Engineer: The target is a DUF5678 domain-containing protein from Chloroflexota. Its site combines exposed strands with neighbouring helices, and the binder is a 94-residue minibinder.

Target sequence: MGLQKIQAETVITLQTDLTQDLKKLAACQRVPPDEIVTIALRRYMRQLQEQKIQKEAKSFRAMHTELVKQYQGQVVAIHEGQVVDHDEDFTALHRRVRKRFGHTAVLLRRVGPDPERVLTFRSPRFERGGA

Starting binder: DEIRFRIPFMPPDEIAERIAAALMARGYATVTIRINGEYAAADPDDDPAGGPGARVEFDVEAQAADEDEPIPVPVFLRYDEETDTFTVTLRFRR

Co-folded model of the target and the binder:
């Protein structure tokens, strides 16, 4: 039992009507109620992460002209609409960001000449048969 | 149809090269990959060993030489922290 701290060990109590609805759904789908909650919460957390990254990507595109002036060729880490770290080495930056921000979604993106990263690959040689 | 392979942890540009190579080995002439975002985040459902993962979003299209239209190729990445590798799954319909 932690003093005033919010940890993974905190007990969460659901409202009675939600608990009843959850038990009904669990019976209908033939899965344990706690598994349904785990799946739903992970899906919601994933949706929040995706939404955050979409916002950070919008910020990157909006800042791109300034980012090129300072960071062209580097990878930037964007959190809450601001550059919070950068490095030429993606792997080094990723490790620092993971250590600093944990499970918080942070956009890591290389600053190239275009705000969008689209790569096109062509087979070196590909011909249809016969003329 | 499905292509699956493993790669070490690497920058998204290099992952894109590996995806393109796998599709071109299957006979596609052109592969276009948009890299939509990268972040340092964990996926609690897909990480039984624990720890944060990397999430990269790719929009992949592949086009055969004798076709006028590319097809979308859904991409799924699973990070394994113990081996520091991604398992890449490409799914497409024929």
């Amino acid at each position: 039992m932690g003093l005033q701290k919010i940890q993974a060990e905190t007990v969460i109590t659901l409202q009675t009507d939600l608990t009843q609805d959850l038990k009904k759904l669990a019976a209908c789908q033939r899965v344990p109620p706690d598994e349904i909650v785990t799946i739903a919460l992970r899906r919601y957390m994933r949706q929040l992460q995706e939404q955050k990254i979409q916002k950070e990507a919008k910020s990157f595109r909006a800042m791109h002209t300034e980012l090129v002036k300072q960071y062209q060729g580097q990878v930037v880490a964007i959190h809450e609409g601001q550059v919070v770290d950068h490095d030429e080495d993606f792997t080094a930056l990723h490790r620092r960001v993971r250590k600093r921000f944990g499970h918080t979604a942070v956009l890591l993106r290389r600053v190239g000449p275009d705000p969008e990263r689209v790569l096109t690959f062509r087979s070196p040689r590909f011909e249809r048969g016969g003329a | 149809d499905e292509i699956r392979f493993r790669i070490p942890f690497m920058p998204p540009d290099e992952i894109a090269e590996r995806i393109a190579a796998a599709l071109m080995a299957r006979g596609y002439a052109t592969v276009t990959i948009r890299i939509n975002g990268e972040y340092a985040a964990a996926d609690p459902d897909d990480d039984p060993a624990g720890g944060p993962g990397a999430r990269v979003e790719f929009d992949v299209e592949a086009q055969a030489a004798d076709e006028d239209e590319p097809i979308p190729v859904p991409v799924f990445l699973r990070y394994d922290e113990e081996t520091d590798t991604f398992t890449v799954t490409l799914r497409f319909r024929r």

Analyst: All structures and binding effects here are computed, not measured. Initially, the binder's second strand pairs with the target's backbone from Arg117 to Ser123, and its third with the target's Val106 and Leu108. Each trial alters the baseline, the best binder so far, and only improvements carry forward.

Engineer: With isoleucine in place of Asp13 and alanine in place of Tyr39, is binding tightened or loosened?

Analyst: Loosened, by the look of the prediction. Asp13 forms a salt bridge with the target's Arg117, and Tyr39 rests against its Ile53. Losing either could matter, but the variant cannot be placed reliably.

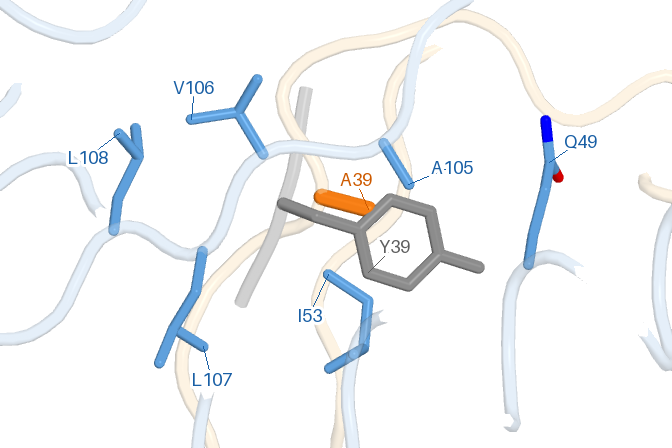
Alanine (orange) in place of Tyr39 (gray), with target residues including Gln49, Ile53 and Leu107 in blue. In every panel, a dashed line is a polar contact in that particular model; the text goes by what most predictions agree on, which may be fewer bonds.

Engineer: Before I order glutamine in place of Ala54, does it hurt binding?

Analyst: No, it is predicted to be essentially neutral. Neither side chain keeps a consistent hold on the target from this loop.

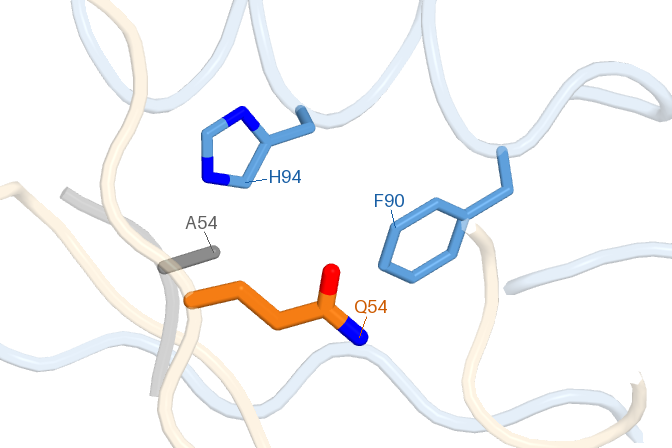
Glutamine in place of Ala54, with the target's Phe90 and His94.

Engineer: Do aspartate in place of Glu17 and glutamate in place of Ala20 make a weaker binder?

Analyst: Yes, weaker in the model. Both original residues, in the first helix, lie against the target's Phe121. A new charge beside that ring may be unwelcome, but the variant's pose is uncertain and neither substitution is isolated.

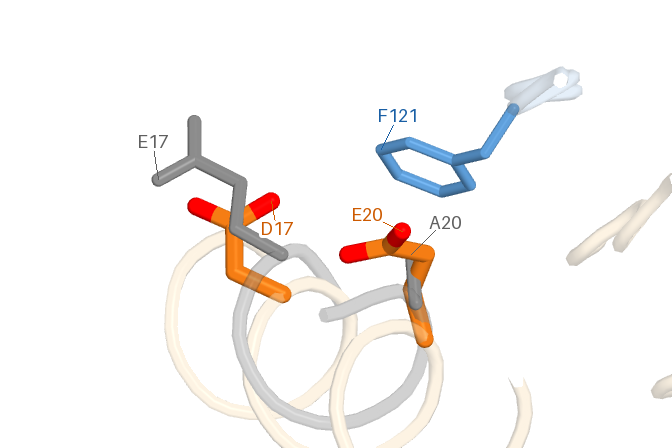
Aspartate in place of Glu17 and glutamate in place of Ala20, with the target's Phe121.

Engineer: Do glycine in place of Ala42 and tyrosine in place of Asp45 tighten or loosen binding?

Analyst: Seemingly neither, as computed. Position 42 only grazes the target either way. The tyrosine leans on the target's Arg42 and Met45, where aspartate merely brushes Arg42, yet the added loop contact brings no evident benefit.

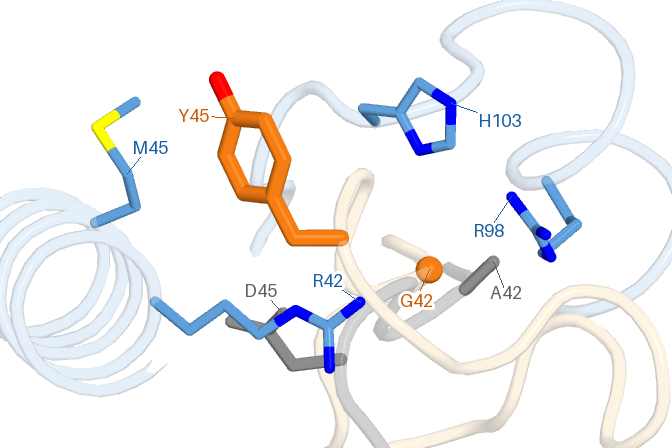
Glycine in place of Ala42 and tyrosine in place of Asp45, overlaid on the new pose with the target's Arg42, Met45, Arg98 and His103.

Engineer: Would ordering glutamate in place of Ala16 and lysine in place of Tyr39 cost me binding?

Analyst: Yes, predicted binding suffers. Charges replace residues that touch the target's hydrophobic Phe121 and Ile53, respectively. With no dependable pose for the pair, the cause stays open.

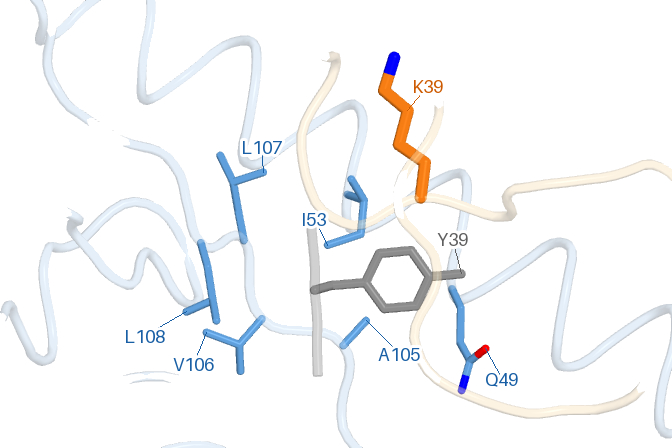
Lysine in place of Tyr39, overlaid on the earlier pose with the target's Gln49, Ile53 and Leu107.

Engineer: Does asparagine in place of Arg55 weaken the binder?

Analyst: No, modelled binding is about unchanged. This loop arginine pairs with the target's Glu50 but also sits near its positive Arg46. Asparagine engages neither, so the lost attraction and lost repulsion may cancel.

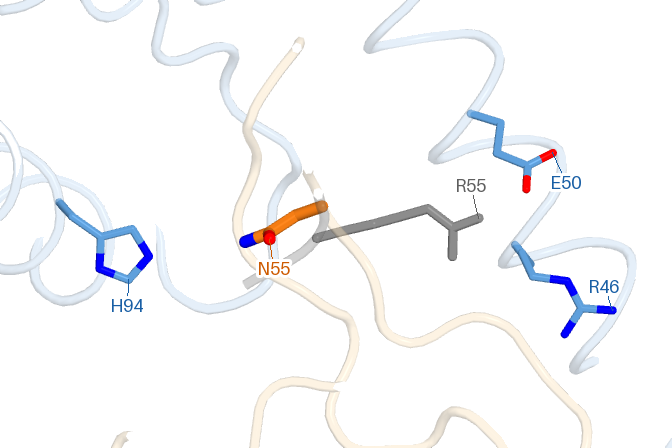
Asparagine in place of Arg55, with the target's Arg46, Glu50 and His94.

Engineer: With leucine in place of Pro11 and methionine in place of Ile33, is binding tighter or looser?

Analyst: Looser, the prediction suggests. Pro11 meets the target's Phe90, while Ile33 pairs with its Leu119 backbone and touches its Phe121. More flexible residues might unsettle the loop or strand, though the variant has no trustworthy pose.

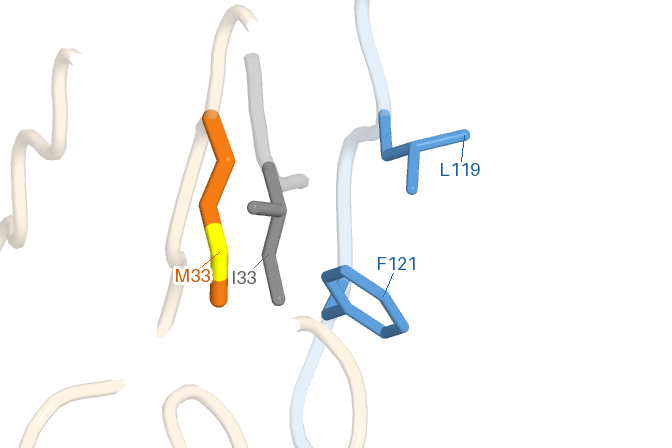
Methionine in place of Ile33, with the target's Leu119 and Phe121.

Engineer: Before methionine in place of Glu38 and alanine in place of Gly51 go on the order sheet, do they hurt?

Analyst: No, they help predicted binding greatly, and both enter the baseline. Methionine keeps the third strand's backbone hydrogen bond to the target's Leu108 and adds packing against its Phe90, a ring that plausibly prefers a nonpolar neighbour. The binder's Ala51 skims the target's His103, and its Ala41 now meets the target's Ala105. The credit belongs to the pair.

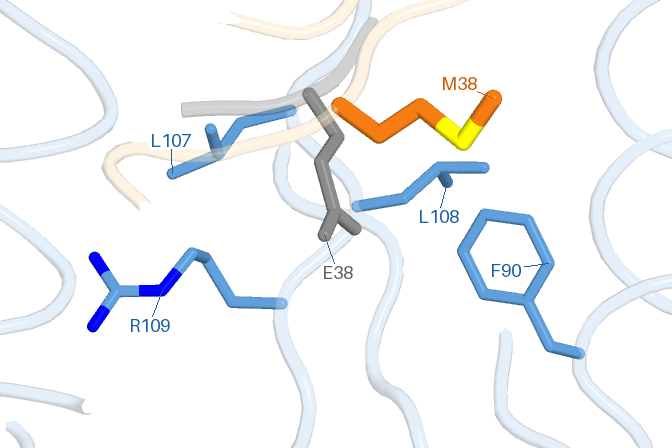
Methionine in place of Glu38, with the target's Phe90, Leu107, Leu108 and Arg109.

Engineer: Does lysine in place of Glu81 make a weaker binder?

Analyst: No, expected binding stays level. The loop loses a salt bridge to the target's Arg98, which suggests that bridge contributes little.

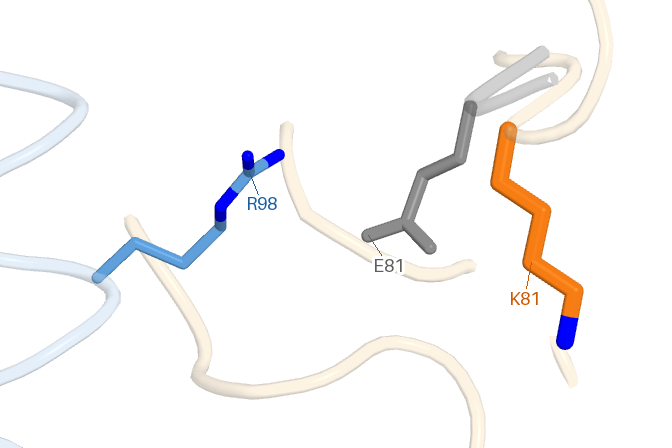
Lysine in place of Glu81, with the target's Arg98.

Engineer: With asparagine in place of Phe9 and valine in place of Ala42, does binding tighten or loosen?

Analyst: Apparently neither, in the model. Position 9 trades packing against the target's Phe90, Thr91 and His94 for a hydrogen bond to His94. Valine keeps a backbone bond to the target's Gln49 and adds packing there and on its His103. A loss and a gain may offset each other.

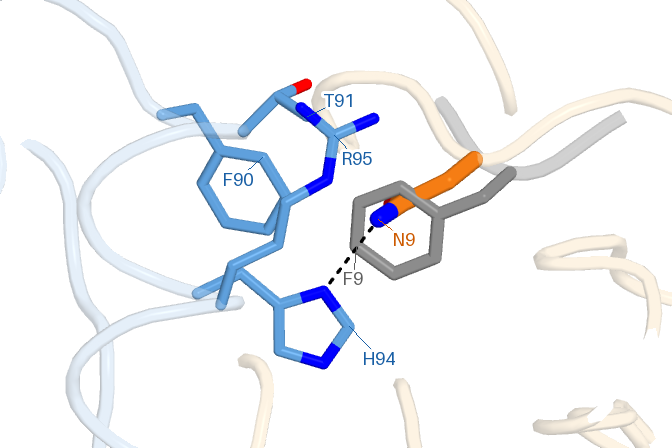
Asparagine in place of Phe9, with the target's Phe90, Thr91 and His94.

Engineer: If I order phenylalanine in place of Pro12 and leucine in place of Asp13, does binding suffer?

Analyst: Yes, severely, according to the prediction. Position 12 loses the target's Phe90, and position 13 exchanges its salt bridge with the target's Arg117 for contact with Leu119. The binder's Phe9 and Pro11 also lose contacts, suggesting a disturbance around the start of the first helix.

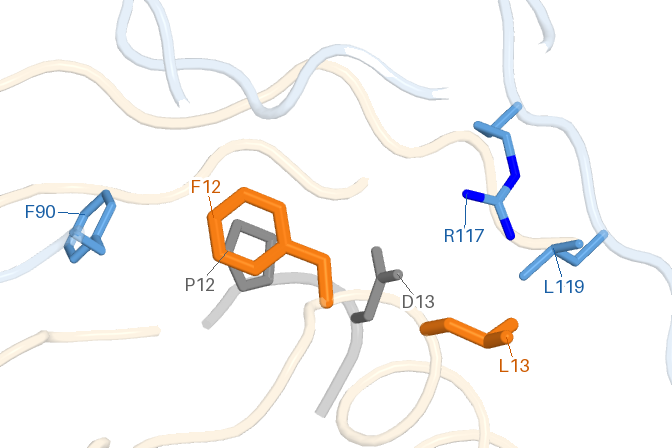
Phenylalanine in place of Pro12 and leucine in place of Asp13, with the target's Phe90, Arg117 and Leu119.

Engineer: Is the binder weaker with valine in place of Ala16?

Analyst: Yes, weaker as computed. Alanine just brushes the target's Leu119 and Phe121. Valine presses on Phe121, but the binder's Ile33 loses that ring and its Ile35 loses Leu119. Extra bulk on the helix may keep the strand from packing.

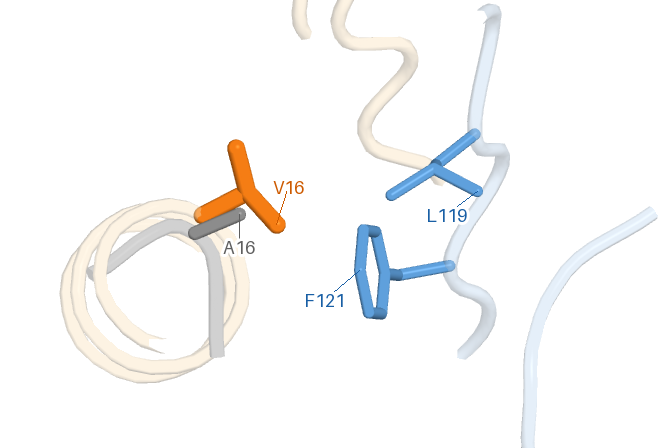
Valine in place of Ala16, with the target's Leu119 and Phe121.

Engineer: With lysine in place of Arg34 and proline in place of Ala42, is binding tightened or loosened?

Analyst: Tightened, the model indicates, and both join the baseline. Lysine preserves the salt bridge to the target's Glu116 and the contact with its Val118. Proline gives up a backbone hydrogen bond to the target's Gln49 and nestles against Gln49 and His103. It may stiffen the loop, but this trial cannot separate the two substitutions.

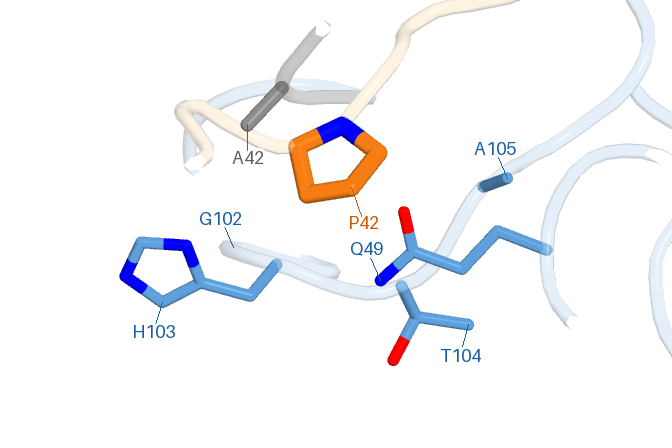
Proline in place of Ala42, with the target's Gln49 and Gly102 through Ala105.

Engineer: Before I order tyrosine in place of Ile33, does it harm binding?

Analyst: Yes, predicted binding falls sharply. Tyrosine retains the backbone bond to the target's Leu119 and contact with its Phe121, even adding packing on Leu119. The contacts don't explain the loss; perhaps a large, polar-tipped ring fits this strand poorly.

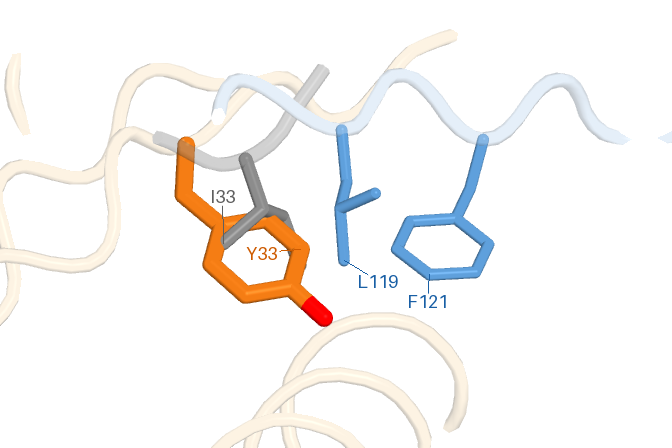
Tyrosine in place of Ile33, with the target's Leu119 and Phe121.

Engineer: Do isoleucine in place of Val31 and asparagine in place of Asp45 weaken the binder?

Analyst: No, computed binding is much the same. Isoleucine keeps the backbone bond to the target's Phe121 and adds side-chain contact. Position 45 stays peripheral, grazing the target's Arg46 instead of its Arg42.

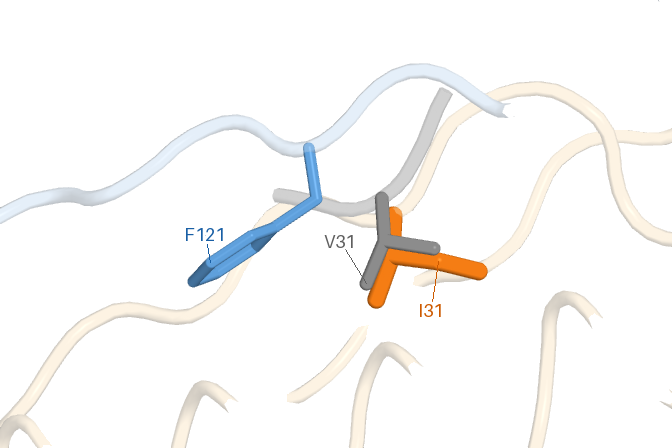
Isoleucine in place of Val31, with the target's Phe121.

Engineer: With phenylalanine in place of Pro12 and tyrosine in place of Asp43, is binding tighter or looser?

Analyst: Looser, going by the prediction. Tyrosine gains contacts with the target's Met45 and Gln49, and phenylalanine does reach its Phe90. Yet the binder's Phe9 and Pro11 lose contacts again. Both trials replacing Pro12 share that pattern, hinting that proline organizes the adjoining loop.

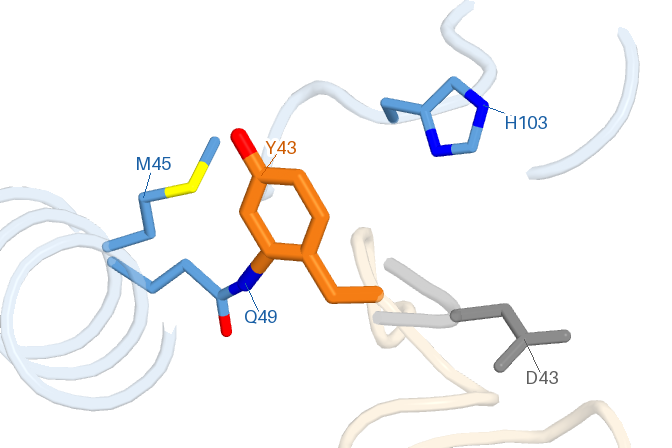
Tyrosine in place of Asp43, with the target's Met45, Gln49 and His103.

Engineer: Would it hurt to order leucine in place of Phe9 and valine in place of Ile35?

Analyst: Yes, expected binding suffers badly. Leucine still meets the target's Thr91 and His94 and adds Phe90, while valine keeps the contacts with its Arg117 and Leu119. That leaves the drop unexplained, though smaller side chains may fill the space less well.

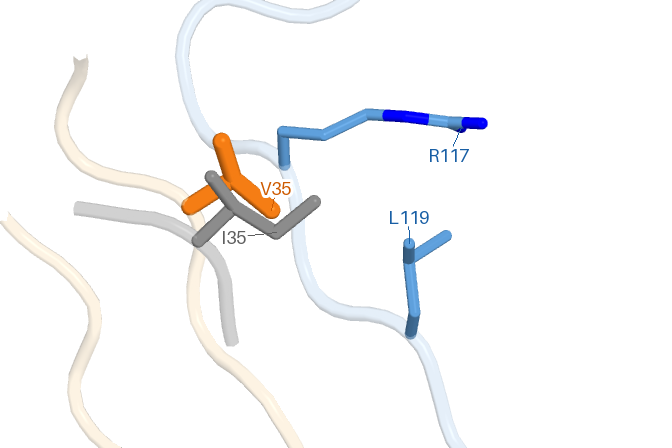
Valine in place of Ile35, with the target's Arg117 and Leu119.

Engineer: Does arginine in place of Tyr39 make a weaker binder?

Analyst: No, a stronger one by prediction, and it becomes the baseline. Tyrosine lies against the target's Ile53 and Leu107. Arginine keeps Ile53, reaches the target's Ala105 and hydrogen-bonds to its Gln49. A long stem with a hydrogen-bonding tip seems to suit this mixed surface. The earlier lysine comes with a second substitution, so whether charge alone suffices is unknown.

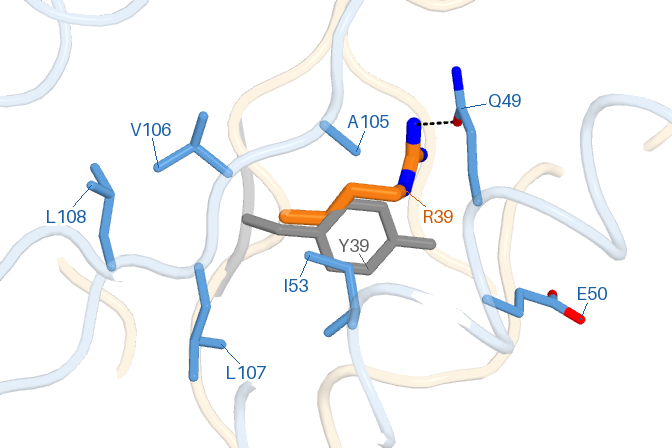
Arginine in place of Tyr39, with the target's Gln49, Ile53, Ala105 and Leu107.

Engineer: With arginine in place of Lys34 and valine in place of Ala41, is binding tightened or loosened?

Analyst: Greatly loosened, as modelled. Position 34 keeps its partners, but position 41 shifts from the target's Ala105 to its His103 and Thr104. The binder's Arg39, Pro42 and Pro44 all lose some packing. Crowding by valine is plausible, though not isolated.

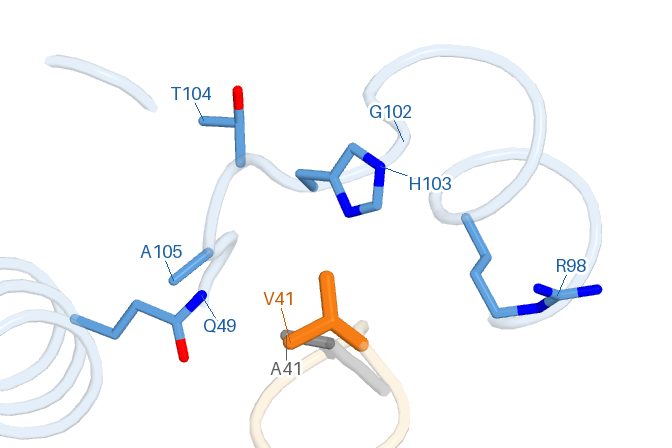
Valine in place of Ala41, with the target's Gln49, His103, Thr104 and Ala105.

Engineer: Which design comes out best overall?

Analyst: The one carrying Lys34, Met38, Arg39, Pro42 and Ala51. It is predicted to bind far better than the start, with a confidently modelled interface.

Final binder: DEIRFRIPFMPPDEIAERIAAALMARGYATVTIKINGMRAAPDPDDDPAGAPGARVEFDVEAQAADEDEPIPVPVFLRYDEETDTFTVTLRFRR

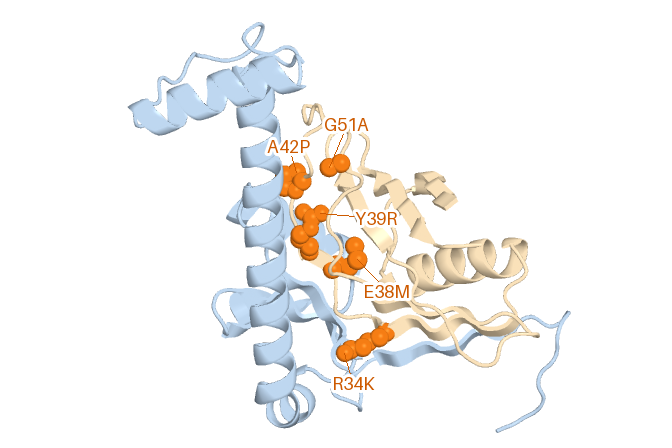
The final complex, with the target pale blue, the binder pale orange and side chains that differ from the start as orange spheres.

Engineer: So what does this target want from a binder?

Analyst: The predictions favor backbone pairing along both target strands, supported by closely fitted side chains. On the binder's second strand, that means isoleucine at 33 and 35 against the target's Phe121 and Leu119, and a positive residue at 34 facing its Glu116. Around the third, they favor nonpolar Met38 by the target's Phe90, Arg39 reaching its Gln49 and Ile53, and Pro42 against its His103. Of those gains, only Arg39 is isolated.

They also favor keeping the binder's Ala16 and probably Ala41 small, and retaining its Pro12 and salt-bridging Asp13. They disfavor tyrosine at 33 and, less certainly, shortening Ile35 or adding charge beside the target's Phe121. Binder loop positions 45, 54, 55 and 81 tolerate the substitutions tried, and extra contact alone is no assurance of better predicted binding.